# A nanobody against bacteriohemerythrin

Let's begin with a proline. It sits in a loop between helices of our target, the bacterial protein bacteriohemerythrin, offering a rigid, nonpolar ring for a nanobody to close around. Every structure and binding effect we discuss comes from computation, and none from measurement.

Here is the target: MQRFAWTEQLQTGVPMIDIQHKELVCAVNDLADAIEQGRGSAAIKQLIAFMKYYAEWHFGNEESCAEKYQCPLAEVNRCAHKQFIEMIEELQQQYRDSQADAAIATQIHGKLADWLVNHIMKIDKQIGQHICAHASG

And here is the starting nanobody, numbered sequentially along its chain: QVQLVESGGGLVQAGGSLRLSCAASGFADVIDSAAWYRQAPGKEREWVAAIFTDFGFTKYADSVKGRFTISRDNAKNTVYLQMNSLKPEDTAVYYCYVYDDKWYWGQGTQVTVSA

Predicted structure:
């Protein structure tokens, strides 16, 4: 399974957001490890639940920053975050309905990883650059 | 060198329409994301509308929903704000704000809506 290395290309320039993004990247890699090691459905369910909880908390922090500085993408970002949470809930249901099928677990990892990296690169970097330009002034 | 030139402002009666344009030059790529802000006399600059090209999203402030439309012309590298059913409270200087590796402000264009 694919792993993601934290690189400077993922940096938004806002230290709190970048630290939290790094933790989310680590969690995606931990899920890949758990699947490849065959750690069983309880461990996989727990990792997905942790990722959802941490993402919700992180999204709250990011959304507050974007709103504070009136970032033009603040509403688009909130919508994207809501769609991600709905996606993870649907994937959790599919995993339960498949009786913890390993192929479904692999699919979940791929969707979460792809969404996270694309969201950081396309939305969060723009928010971060806006915050950087306005926080120092 | 990146430059933004706004046009299309002016004086209009309440209920009328204007189309603002923000022409971009010196950008490395097509416009990914853009927004319009406005600032009325004695008030803080406020967000009006945004477009995010990669996901096809457009979003609007509650005060302008259903009246204003943000759009982009790929061939002209230009962002538009179509303003319909204008009200006196829409009177402001309108600024475009465009992303190309970082955010750039336009110089502003005056919109005045008379009763």

That proline is target P72, surrounded by binder A35, Y37, W47, A50, Y97 and W103. The binder's CDR2 covers target V76, K122 and I123, while CDR3 reaches target Q126, Q129 and H130. All mutations are in the binder, and each round is compared with the best design so far, the reference.

## Round 1: F52W/F57L

Once F52W/F57L is introduced, predicted binding is about the same. Both positions are in CDR2. The larger tryptophan keeps target V76, K122 and I123 but loses L73, and leucine still covers V76. Binder W47 gains a hydrogen bond to the target P72 backbone, while binder A50 loses touch with that proline. We keep the starting design.

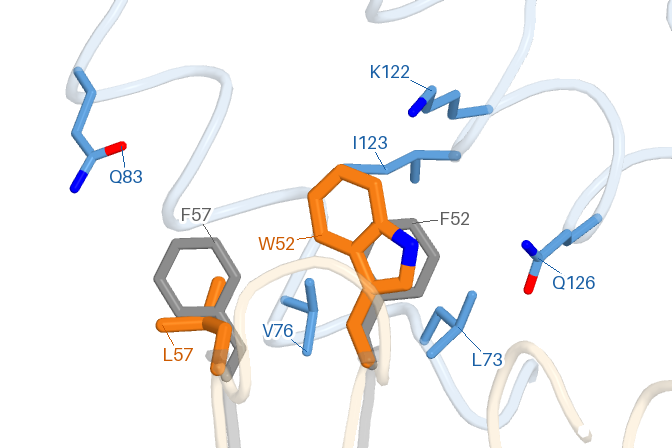
F52W/F57L near target L73, V76, K122 and I123, with old side chains gray, new ones orange and target residues blue. The close-ups each come from a single predicted structure, whose polar contacts are dashed; the discussion ignores those that don't recur across predictions.

## Round 2: V30S/F57I

Should V30S/F57I be adopted, the target is expected to be held far more tightly. Position 30, in CDR1, has no lasting contact either way, and isoleucine meets target V76 as phenylalanine did. The W47 and A50 changes recur, but they brought no net gain last time, so the contacts leave this result unexplained. Both mutations enter the reference.

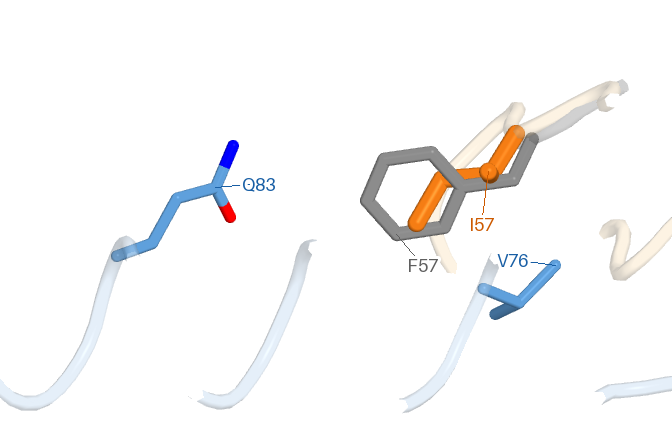
F57I beside target V76 and Q83.

## Round 3: D54Q/W103T

Variant D54Q/W103T has far lower predicted affinity, and no reliable placement on the target. In the reference, CDR2's D54 forms a salt bridge with target K122. CDR3's W103 spans target P72, L73, Q126, Q129 and H130 and hydrogen-bonds to the Q126 backbone. Glutamine lacks the charge and threonine the broad ring, so either could be responsible. We keep neither.

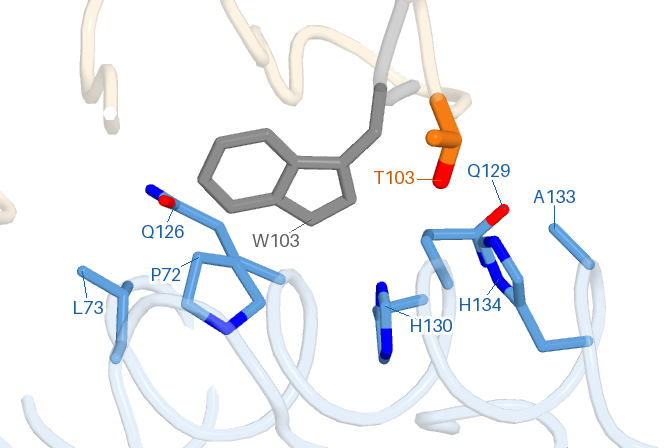
W103T laid onto the earlier pose, near target P72, L73, Q126 and H130.

## Round 4: S33L/F55D

With S33L/F55D in place, the nanobody becomes a far weaker binder in the model, its position uncertain. S33, in CDR1, touches target L73 and hydrogen-bonds to Q126, a bond leucine's side chain cannot make. CDR2's F55 has no stable contact to lose, though aspartate adds a charge next to binder D54. The reference stands.

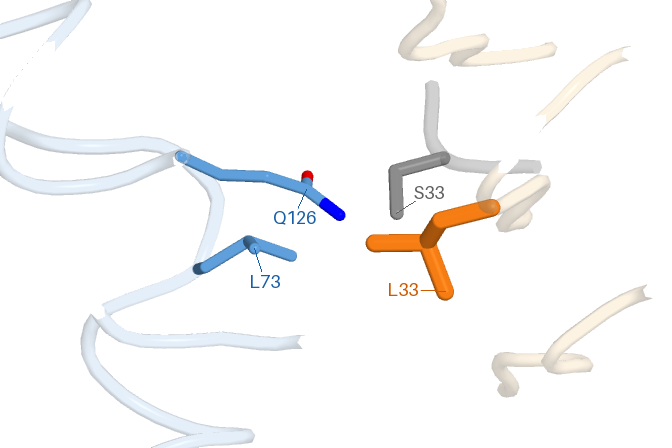
S33L beside target L73 and Q126.

## Round 5: A50I/Y97N

If we adopt A50I/Y97N, the predicted hold is far weaker, and the docking unreliable. CDR2's A50 only grazes target P72 and L73, so isoleucine may crowd them. CDR3's Y97 rests against target P72 and H130 and hydrogen-bonds to the histidine, a span asparagine is probably too short to cover. We drop the pair.

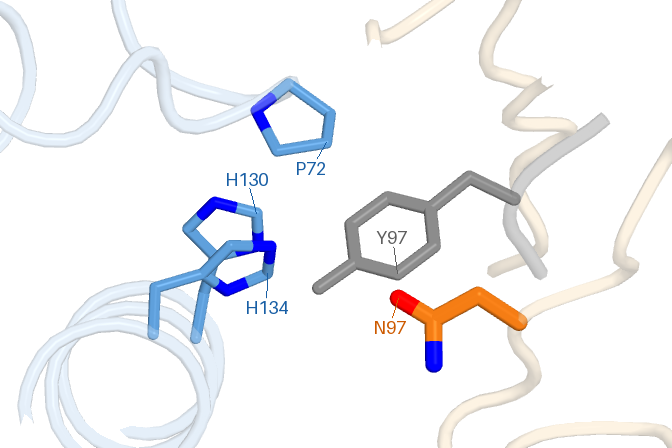
Y97N near target P72, H130 and H134.

## Round 6: S33D/W103Y

For S33D/W103Y, computed affinity is far lower, again without a trustworthy arrangement. Aspartate brings a charge beside nonpolar target L73. Tyrosine remains aromatic, but lacks the indole NH that presumably bonds to the target Q126 backbone. We cannot separate these effects, and the reference stays.

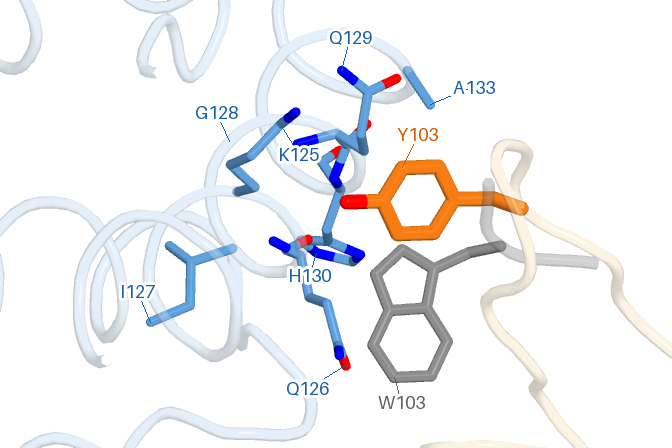
W103Y laid onto the earlier pose, near target Q126, Q129 and H130.

## Round 7: F52W/I57Y

Once F52W/I57Y goes in, predicted binding is far weaker and no convincing complex forms. Both side chains grow where their predecessors touched target V76. Tryptophan was tolerated alongside L57 in round 1, so we might suspect the tyrosine, or crowding between two large rings. Neither is kept.

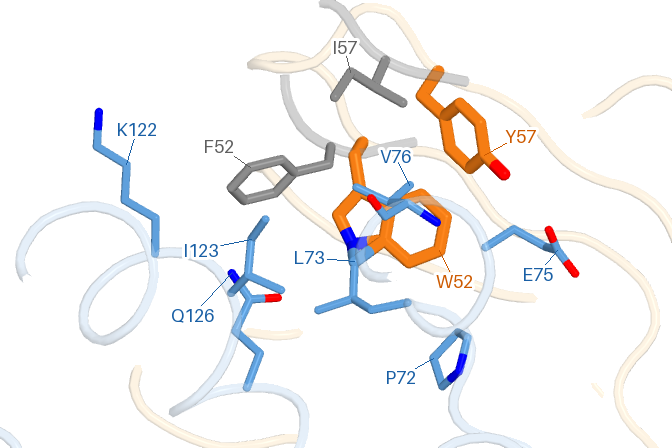
F52W/I57Y near target L73, V76, K122 and I123.

## Round 8: F55L/K102F

Should we take F55L/K102F, the target is predicted to be held more tightly. Leucine brushes target A80 and I123, where phenylalanine had no lasting contact. In CDR3, F102 lies against target Q129, which lysine only skimmed. Binder Y99 gives up Q129, while the W103 backbone gains a hydrogen bond to it. Either mutation may contribute, and both join the reference.

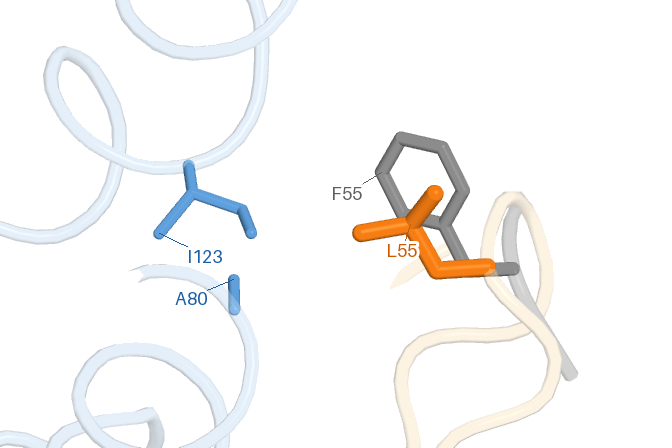
F55L near target A80 and I123.

## Round 9: I57D/Y97A

Variant I57D/Y97A shows far lower modelled affinity and cannot be placed with confidence. Aspartate puts a charge where isoleucine covered hydrophobic target V76. Alanine removes the ring and hydroxyl that served target P72 and H130. Both are plausible costs, and we discard the pair.

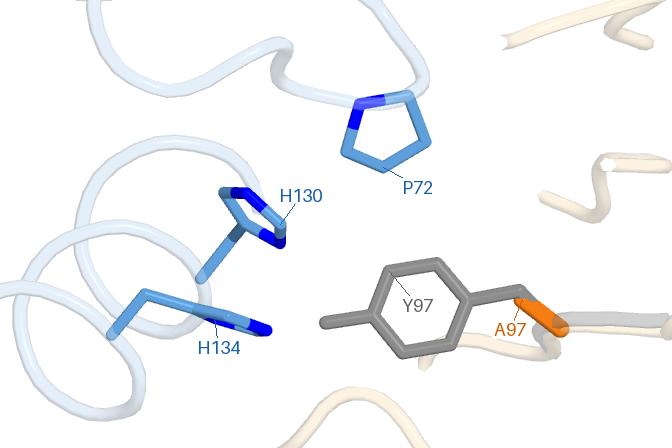
Y97A laid onto the earlier pose, near target P72, H130 and H134.

## Round 10: K59L/Y99S

Introduce K59L/Y99S and the nanobody becomes a far weaker predicted binder. Here it shifts on the target. At CDR2 position 59, leucine keeps target V76 and C79 and adds A80 and Q83, but loses E75, whose charge suits lysine. In CDR3, serine loses tyrosine's contact with target Q126.

Binder S33 also lets go of target L73 and Q126, and binder A35 of P72. New contacts, including a salt bridge from binder D32 to target K122, apparently cannot compensate. We keep the reference.

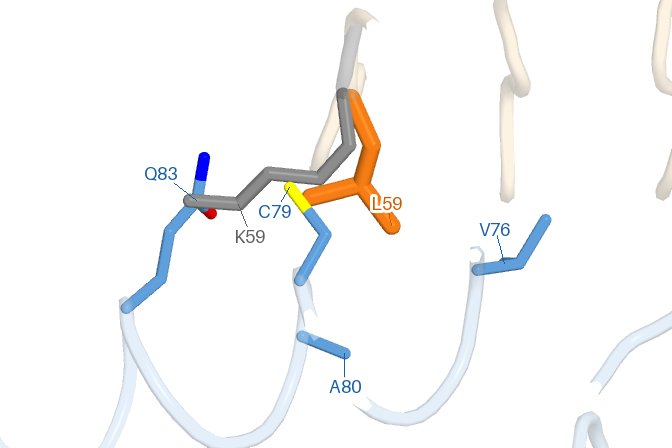
K59L near target V76, C79, A80 and Q83, with the old binder laid onto the new pose.

## Round 11: F52D/F102K

Should F52D/F102K be adopted, we expect a tighter hold. This may surprise you: aspartate keeps only target I123, giving up V76 and K122, and the restored lysine just skims Q129. Binder D54 also loses its close packing with K122. But binder L55 settles onto target I123 and binder I57 reaches A80, so perhaps a smaller residue at 52 lets its neighbours approach. This becomes the reference.

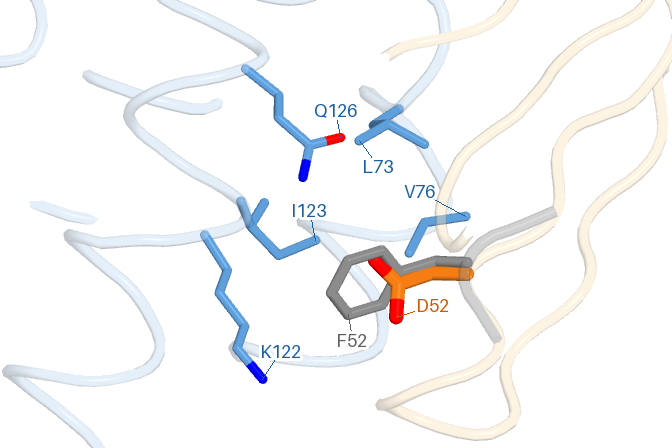
F52D near target V76, K122 and I123.

## Round 12: A50P/Y97E

Predicted affinity for A50P/Y97E is far lower, with no dependable binding position. Proline could distort the backbone where alanine lightly meets target P72, L73 and V76. Glutamate replaces an aromatic face with a charge beside target P72 and H130. Neither goes forward.

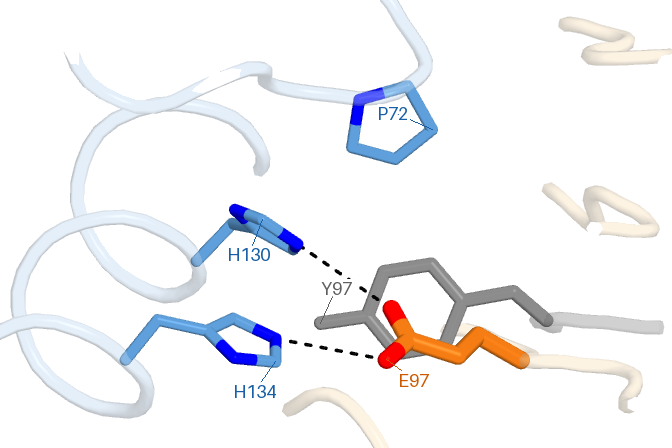
Y97E near target P72, H130 and H134.

## Round 13: I51L/D52N

Once I51L/D52N is introduced, the model gives a tighter binder. CDR2 position 51 grazes target L73 before and after, and asparagine keeps aspartate's contact with I123. Binder D54 regains its packing against target K122. A neutral amide may suit the nonpolar I123 better than a charge does. We carry both forward.

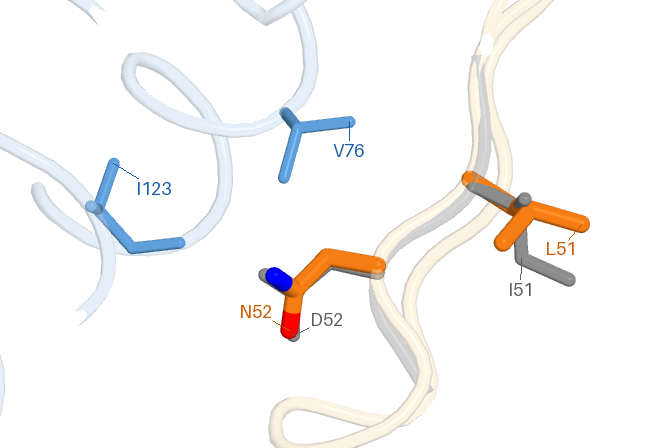
I51L/D52N near target V76 and I123.

## Round 14: I57F/D100Y

If I57F/D100Y is adopted, the target is expected to be held more weakly. Phenylalanine adds target Q83 to isoleucine's V76, C79 and A80, while CDR3 position 100 makes no lasting contact either way. Binder W103 gains packing with target Q129, but the salt bridge from binder D54 to K122 disappears, which may outweigh the additions. The reference stays.

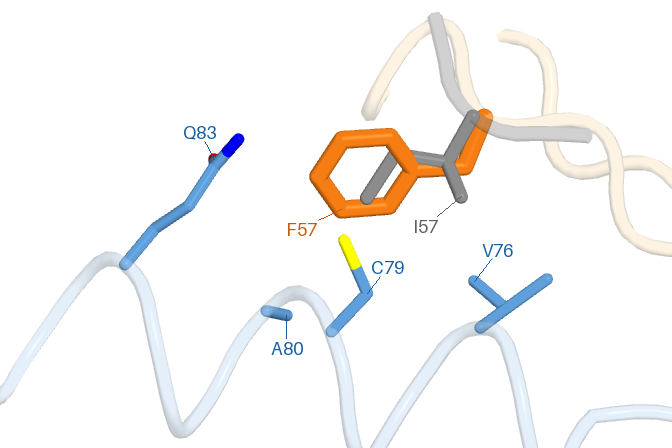
I57F beside target V76, C79, A80 and Q83.

## Round 15: L51I/T58I

Variant L51I/T58I has similar predicted affinity. Position 51 still only brushes target L73, and CDR2 position 58 has no stable contact with either side chain. Undoing I51L at no apparent cost hints that D52N drove round 13, although T58I could mask a loss. We keep the reference.

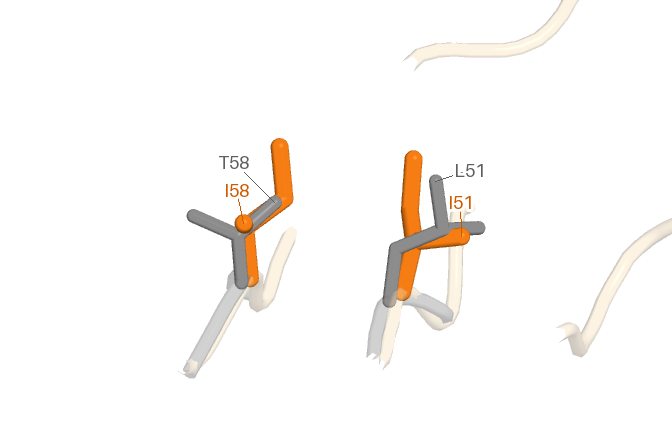
L51I/T58I, with no target residue close enough to be drawn.

## What this target wants

The best design comes from round 13. It carries V30S/I51L/F52N/F55L/F57I and has a confidently modelled interface, with far stronger predicted binding than the start.

Its sequence is: QVQLVESGGGLVQAGGSLRLSCAASGFADSIDSAAWYRQAPGKEREWVAALNTDLGITKYADSVKGRFTISRDNAKNTVYLQMNSLKPEDTAVYYCYVYDDKWYWGQGTQVTVSA

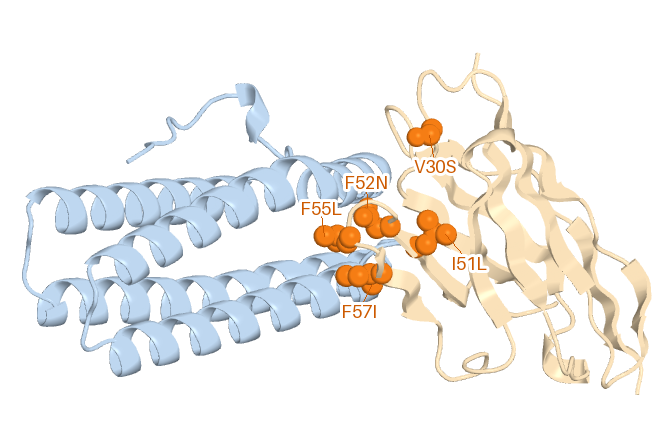
The final complex, with the target pale blue, the binder pale orange and side chains that differ from the start as orange spheres.

The predictions favor an aromatic enclosure for target P72, built from binder Y37, W47, Y97 and W103, with small alanines at 35 and 50. They favor keeping the hydrogen bonds from binder Y97 to target H130, from binder W103 to Q126 and Q129, and from binder S33 to Q126, with binder Y99 alongside.

In CDR2, they favor a small, neutral polar residue at 52 and leucine at 55 against target I123, and isoleucine at 57 over target V76, C79 and A80. Charges fit where they have partners: binder D54 with target K122, and binder K59 near target E75.

Avoid replacing binder S33, Y97 or W103, or putting a charge or a large ring at 57. These mutations all came in pairs, so individual blame remains an inference. And remember that touching more of the target does not by itself improve predicted binding.